# Side-chain replacements in a minibinder for a TusA family sulfurtransferase

The target was a sulfurtransferase TusA family protein from Planctomycetales.

Target sequence: MTSETLDCQGMSCPMPIVEITKKVKSMESGQTLEVLATDLAFKLDVEAWSRRTGNELMSFDDGEIKKAIIQIT

Starting binder sequence: SPEEEEERKVIELFRIISELAHAKNPSRDIKEALGDFIDFYYYDYDEDLDRIERNLERFKRREPENAERVDEALRILRRIKELRAQ

Here is the predicted structure of the unmutated complex.
Amino acid sequence: MTSETLDCQGMSCPMPIVEITKKVKSMESGQTLEVLATDLAFKLDVEAWSRRTGNELMSFDDGEIKKAIIQIT
Amino acid sequence: SPEEEEERKVIELFRIISELAHAKNPSRDIKEALGDFIDFYYYDYDEDLDRIERNLERFKRREPENAERVDEALRILRRIKELRAQ
């Protein structure tokens, strides 16, 4: 599957979710998006976003740089 | 333009709801408002704005210490409804 990366490091809530939403609307079902972020709210925001939009949060690495892998549905 | 104003207002509303929802021990009302906002933002359904408004009003009644911030959110939400009705 093709994958894309979105760098949201340094962005404060809600901007990472804003950027993810814009990016996902230009992507195709089945594609994968890796998102990098540093905002402390990002995990809760992206989990809520995934539940409501139906795009699957495949993995989340909650390190110093947070990394989410999202599969576009 | 009205489209640019709407986008700014939507992002402003998102910021306020997210901040309130990330407070320590957030209530069900504000968590539901965040979820309904995400539905609105992603799917673009006007009905979600009414759900967000109801949840914010309940949240304000139950947590009056947040009333000023919630009133700001409600003003922004009502402006969004107005812009979309044009």

All structures and changes in binding described here are computed predictions, and none was measured.

## Glu57Arg

Replacing Glu57 with arginine, in the binder's third helix, left predicted binding essentially unchanged. Neither side chain made a lasting contact with the target, which probably explains why even a charge reversal mattered so little. The starting design remained the incumbent.

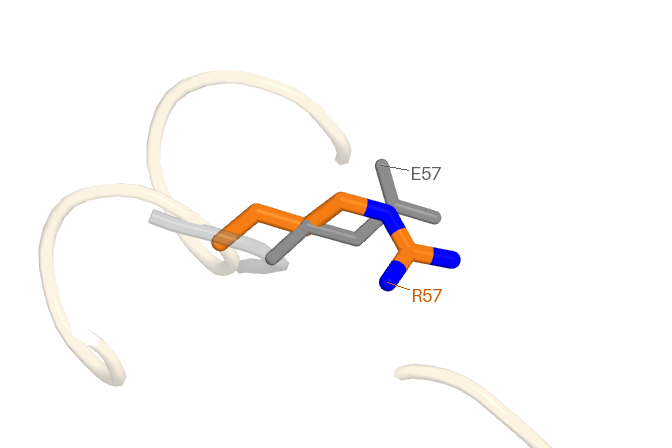
Glu57Arg, with the old side chain in gray and the new one in orange; target residues, blue in the close-ups, are too distant to appear here. These views use one predicted model apiece and draw its polar contacts as dashes; the text follows the consensus of the predictions, so the two can differ.

## Tyr42Ser

Tyr42Ser, in the binder's second helix, was predicted to bind far worse. The tyrosine had packed against the target's Val24, Trp49 and Thr53 and hydrogen-bonded to Asn55, while its backbone bonded to Lys25. Serine only grazed target Thr21, Trp49 and Thr53. It retains a hydroxyl, but presumably lacked the bulk to cover this surface and the length to reach Asn55.

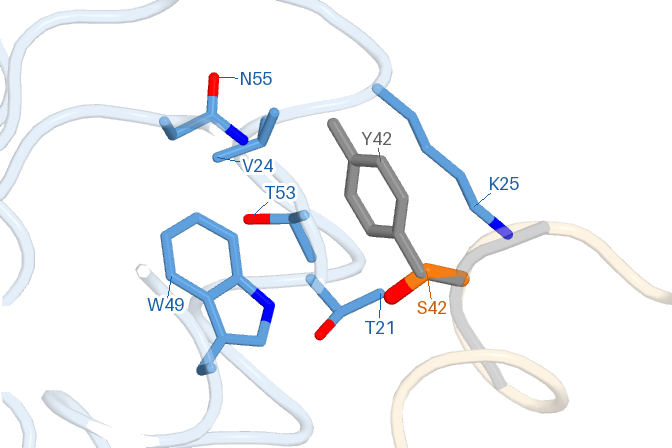
Tyr42Ser beside target Thr21, Val24, Lys25, Trp49, Thr53 and Asn55.

## Tyr42Ile

With Tyr42Ile, predicted binding was sharply reduced. Isoleucine rested against target Thr21 and Thr53 but gave up the tyrosine's contacts with Val24, Lys25, Trp49 and Asn55. Other contacts shifted too: binder Arg15 and Ser18 gained packing on target Cys13, while binder His22 lost its hydrogen bond to target Asp45. Hydrophobic character alone was apparently insufficient, as a short, branched side chain cannot span the same space as a tyrosine.

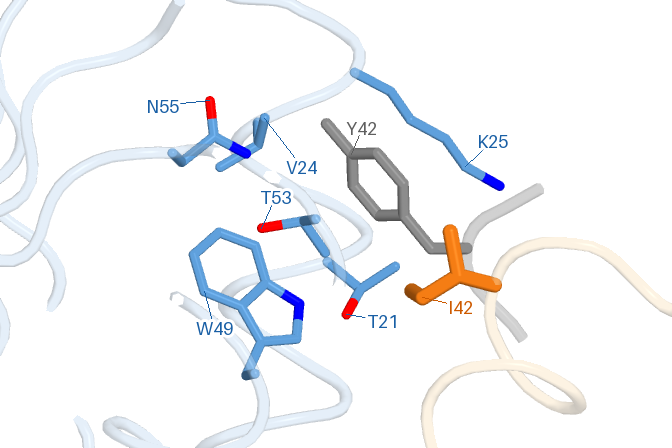
Tyr42Ile with target Thr21, Val24, Lys25, Trp49, Thr53 and Asn55.

## Tyr41Glu

Tyr41Glu, one position earlier in the second helix, was predicted to weaken binding greatly. Tyrosine had lain against the target's helical residues Val18 and Thr21. Glutamate kept the Thr21 contact and made a backbone hydrogen bond to target Lys25, but no longer packed on Val18. The salt bridge from binder Glu32 to target Arg52 also disappeared. A plausible cause of the decline was the cost of holding a carboxylate against a largely nonpolar patch.

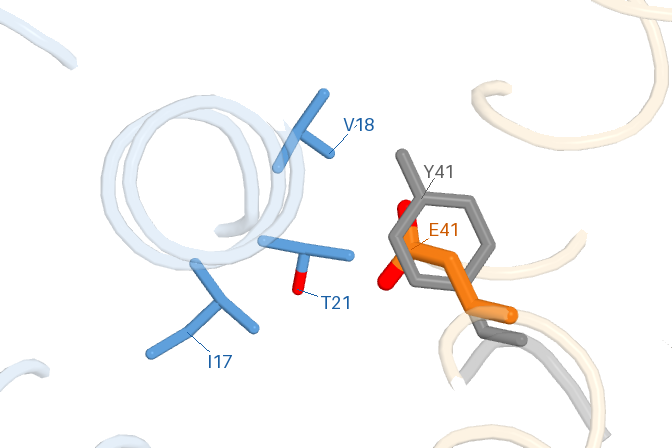
Tyr41Glu near target Ile17, Val18 and Thr21.

## Glu7Gln

Glu7Gln, in the binder's first helix, made no appreciable difference to predicted binding. Glutamate had only brushed target Lys22, and glutamine had no persistent partner. Opposite charges can attract at the rim of an interface, but such a loose pairing probably contributed little. The starting design stayed in place.

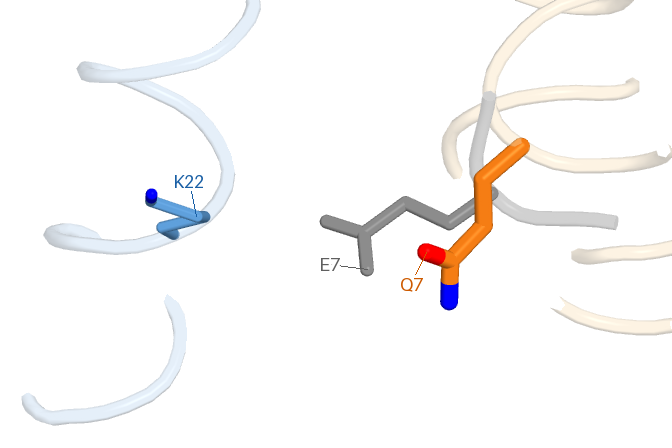
Glu7Gln and target Lys22.

## His22Arg

The His22Arg variant was predicted to bind about as well as the incumbent. Histidine, in the first helix, had packed against target Ala41 and Leu44 and hydrogen-bonded to Asp45. Arginine preserved the packing but lost the bond, and formed no salt bridge with Asp45 despite its positive charge. Packing elsewhere was both gained and lost. The histidine's hydrogen bond therefore seemed dispensable, though the replacement offered no advantage and was not kept.

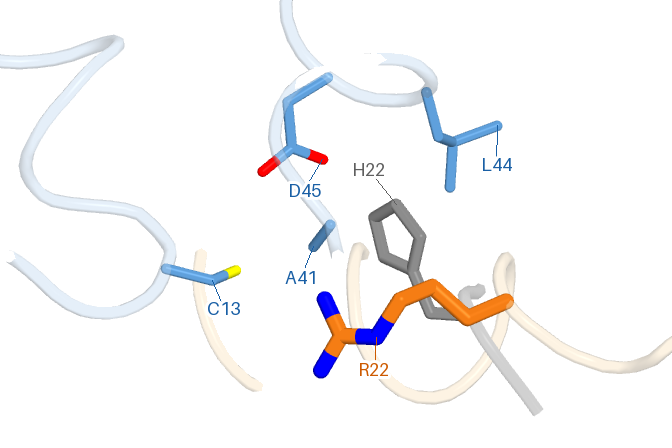
His22Arg among target Cys13, Ala41, Leu44 and Asp45.

## Ile11Phe

Predicted binding was about the same with Ile11Phe. This first-helix isoleucine had made only glancing contact with target Pro14, Met15 and Val18, whereas the larger phenylalanine packed against them. However, binder Phe14 lost its contact with target Val18, and binder His22 its bond to target Asp45, among other shifts. Gains and losses may have cancelled, which is why a new contact has to be judged along with its surroundings. Ile11 was retained.

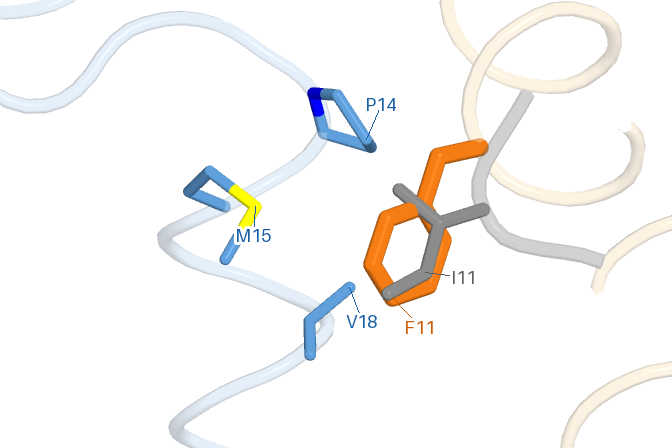
Ile11Phe facing target Pro14, Met15 and Val18.

## Tyr43Phe

Tyr43Phe, in the second helix, was predicted to bind better. Tyrosine had packed on target Thr53 and hydrogen-bonded to its backbone. Phenylalanine, which lacks the hydroxyl, kept only the packing, and binder Ser18 also lost its bond to target Asp45. These changes do not readily explain a gain. One possibility is that the hydroxyl's bond did not repay the cost of removing it from water. This variant became the incumbent, and Phe43 was carried forward.

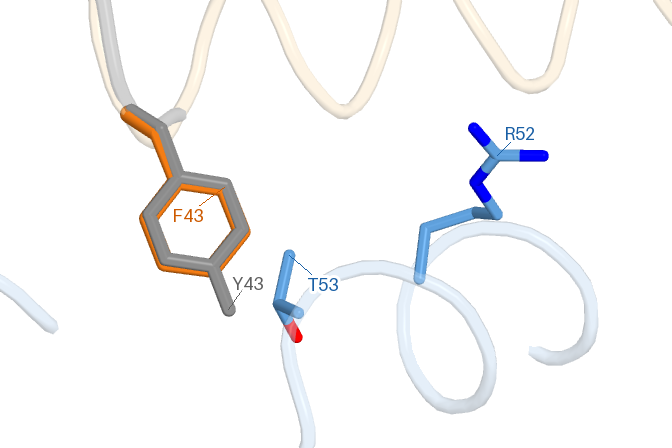
Tyr43Phe next to target Arg52 and Thr53.

## Tyr41Trp

Tyr41Trp was predicted to bind much more weakly than the new incumbent. Tryptophan still packed on target Val18 and Thr21 and even added a hydrogen bond to Thr21, so the contacts did not account for the result. The larger ring system may have fitted awkwardly between the two proteins. Tyr41 stayed.

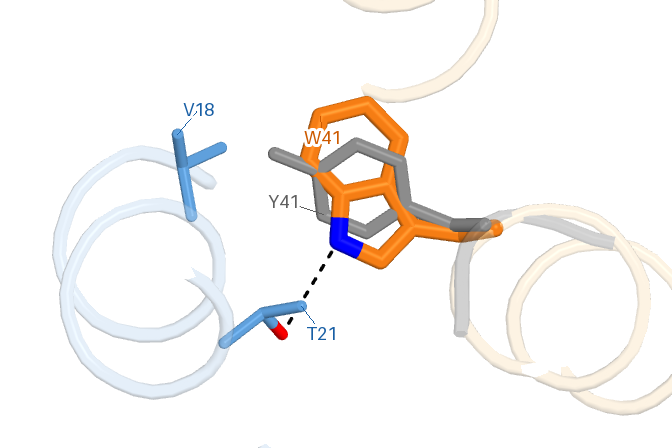
Tyr41Trp against target Val18 and Thr21.

## Phe14Leu

Phe14Leu, in the binder's first helix, was expected to reduce affinity. Phenylalanine had covered a hydrophobic patch formed by the target's loop residue Pro14 and helical residues Ile17 and Val18. Leucine reached only Pro14. Meanwhile, the backbone hydrogen bond to target Lys25 passed from binder Tyr42 to Tyr41. Leucine has suitable chemistry for a nonpolar patch, but it probably covered too little of this one.

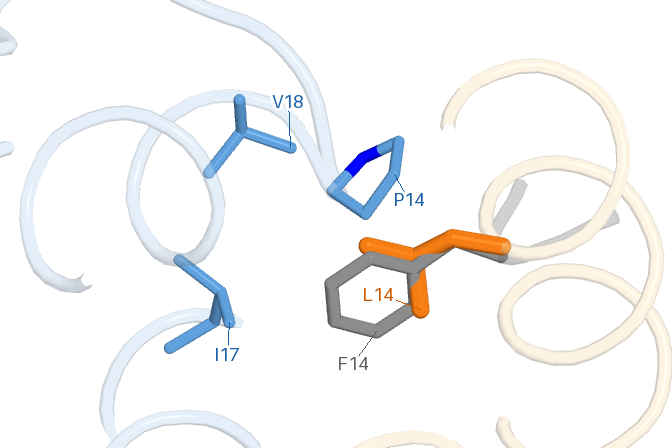
Phe14Leu with target Pro14, Ile17 and Val18.

## Tyr42Gln

For Tyr42Gln, predicted binding was far weaker. The incumbent's tyrosine had packed against target Val24, Lys25, Trp49 and Thr53, with hydrogen bonds to Lys25 and Asn55. The glutamine variant could not be placed reliably on the target, so its contacts were unknown. Taken with the serine and isoleucine variants, the result suggested that this site needs a large ring, for which neither polarity nor aliphatic bulk can substitute.

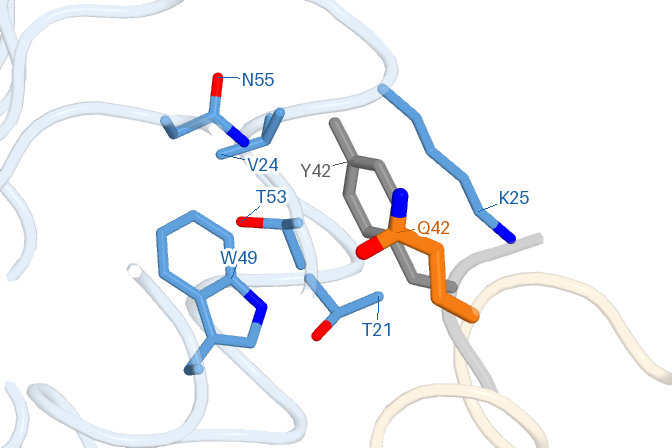
Tyr42Gln alongside target Thr21, Val24, Lys25, Trp49, Thr53 and Asn55.

## Phe14Arg

The Phe14Arg replacement was predicted to weaken binding severely. It removed the ring that had rested on target Pro14, Ile17 and Val18, and the variant yielded no trustworthy bound arrangement from which to read new contacts. A charged, flexible side chain is likely a poor match for that nonpolar surface. This would fit with the milder loss predicted for leucine, which was at least hydrophobic.

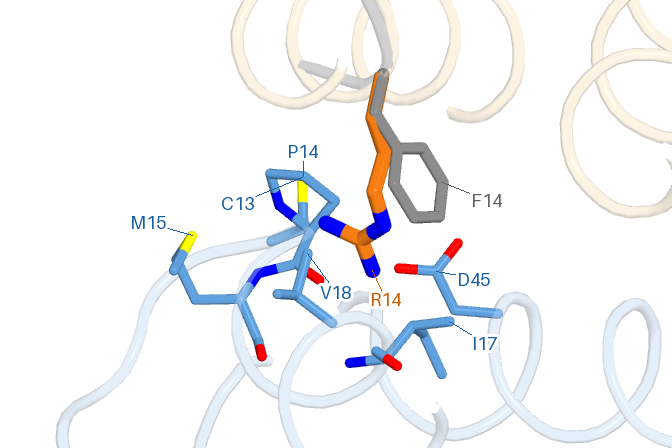
Phe14Arg, laid onto the earlier design's pose, with target Cys13, Pro14, Met15, Ile17, Val18 and Asp45.

## Leu34Phe

Leu34Phe, in the second helix, improved predicted binding. Leucine had made no sustained contact with the target, while phenylalanine packed against target Asp45. In the binder's first helix, Arg15 gained packing on target Met15 and Ser18 on target Pro14, although His22 lost its contact with target Leu44. The backbone bond to target Lys25 moved from binder Tyr42 to Tyr41.

Aspartate is not an obvious partner for an aromatic ring, but packing can involve its carbon atoms without any charge pairing. The ring may have filled unused space and helped seat the first helix. This variant, with both Phe34 and Phe43, became the incumbent.

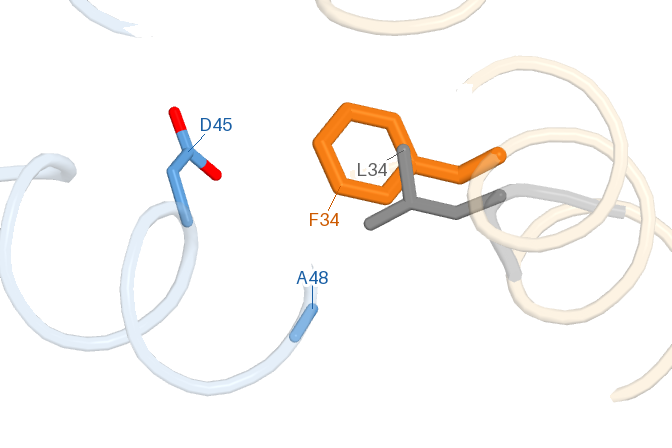
Leu34Phe near target Asp45 and Ala48.

## Tyr41Met

Tyr41Met left predicted binding roughly where it was. Methionine kept the backbone hydrogen bond to target Lys25 but not the tyrosine's packing on Val18 and Thr21. That packing was thus apparently not essential, at least with Phe34 present. Across the replacements at this position, the likelier requirement was to avoid a misfit: methionine is uncharged and flexible, whereas glutamate brought a charge and tryptophan rigid bulk. The incumbent kept its tyrosine.

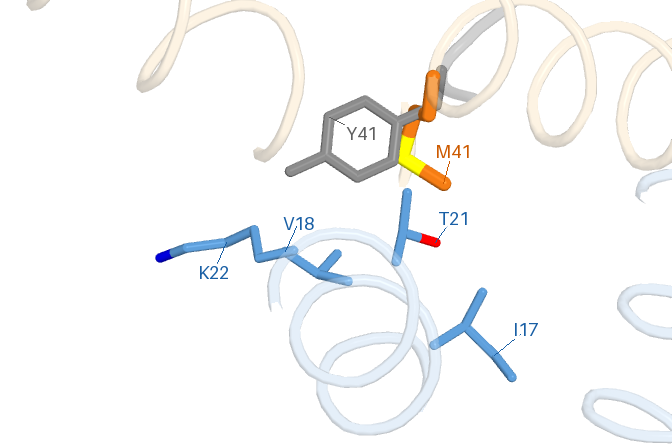
Tyr41Met by target Ile17, Val18, Thr21 and Lys22.

## Phe37Val

Phe37Val was predicted neither to strengthen nor to weaken binding appreciably. Neither residue at this second-helix position engaged the target consistently. A salt bridge appeared elsewhere, between binder Glu7 and target Lys22, without evident benefit. Unlike the rings at binder positions 14 and 42, this one lay outside the contact surface, which probably made it easier to spare. The replacement was not adopted.

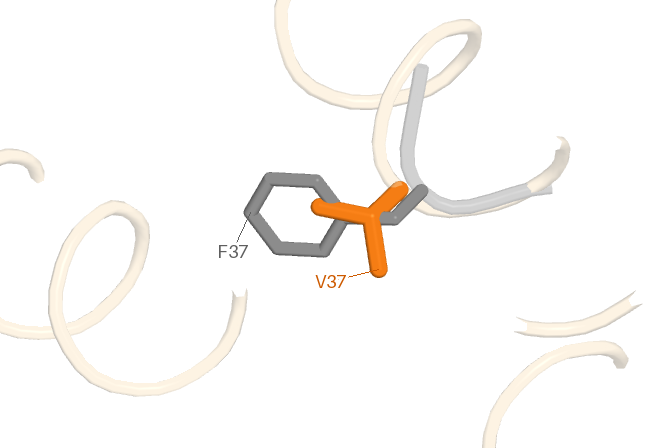
Phe37Val, with no target residue near enough to be drawn.

## Glu32Asp

With Glu32Asp, predicted binding was effectively unchanged. Glutamate in the second helix had formed a salt bridge with target Arg52 in the starting design, but in the incumbent it only skimmed that residue, as did the shorter aspartate. With the charge conserved and the contact already marginal, there was presumably little to lose. Glu32 remained.

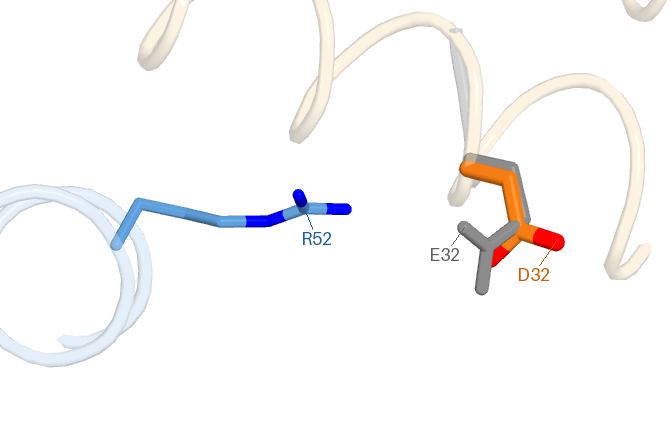
Glu32Asp and target Arg52.

## Arg28Glu

The Arg28Glu variant was expected to have much the same affinity as the incumbent. Neither the arginine nor the glutamate at this second-helix position held a contact with the target. As at binder position 57, reversing a charge away from the interface seemed to matter little, and the incumbent was retained.

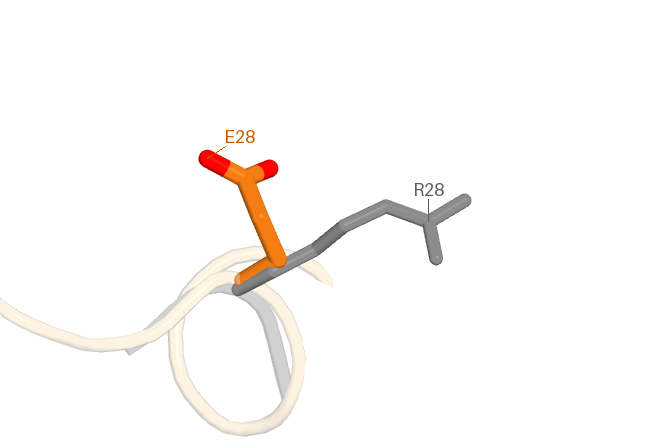
Arg28Glu, with no target residue within drawing range.

## The resulting design

The best design overall was Leu34Phe + Tyr43Phe. It was predicted to bind far better than the starting design, and its interface was modelled with confidence.

Final binder sequence: SPEEEEERKVIELFRIISELAHAKNPSRDIKEAFGDFIDFYYFDYDEDLDRIERNLERFKRREPENAERVDEALRILRRIKELRAQ

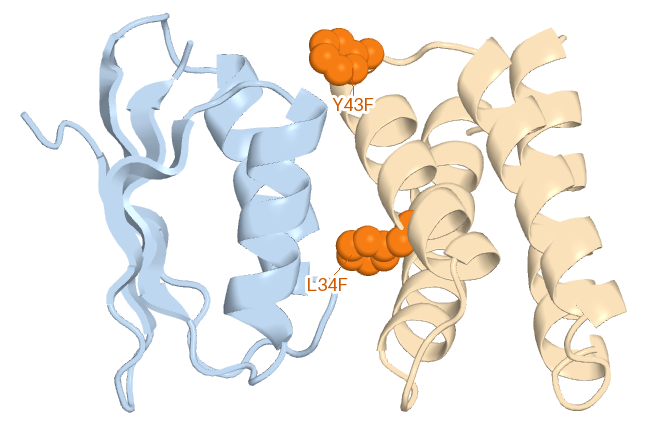
The whole final complex, with the target in pale blue, the binder in pale orange and the side chains that differ from the start as orange spheres.

## What this target wants from a binder

The predictions favored large aromatic side chains at two anchor positions. Binder Phe14 covered the target's Pro14, Ile17 and Val18, and binder Tyr42 lay against the target's Val24, Trp49 and Thr53 while hydrogen-bonding to Asn55. Every replacement tried at either position reduced predicted binding, so smaller, charged or polar nonaromatic substitutes are best avoided.

Phenylalanine was favored over leucine at binder position 34, against target Asp45, and over tyrosine at position 43, against target Thr53. At binder position 41, facing target Val18 and Thr21, the predictions accepted tyrosine or methionine and strongly disfavored glutamate and tryptophan.

In the final model, binder Ile38 also packed against target Ala48, Trp49 and Arg52, and binder Asp36 and Asp39 formed salt bridges with that arginine. These positions were never varied, so the case for a hydrophobic residue at 38 and acids at 36 and 39 rests on the modelled structure alone.

The replacements tried at binder positions 7, 11, 22, 28, 32, 37 and 57 offered no predicted gain. Overall, the predictions favored well-fitting rings on the target's surface, while an added hydrogen bond or salt bridge was no guarantee of tighter binding.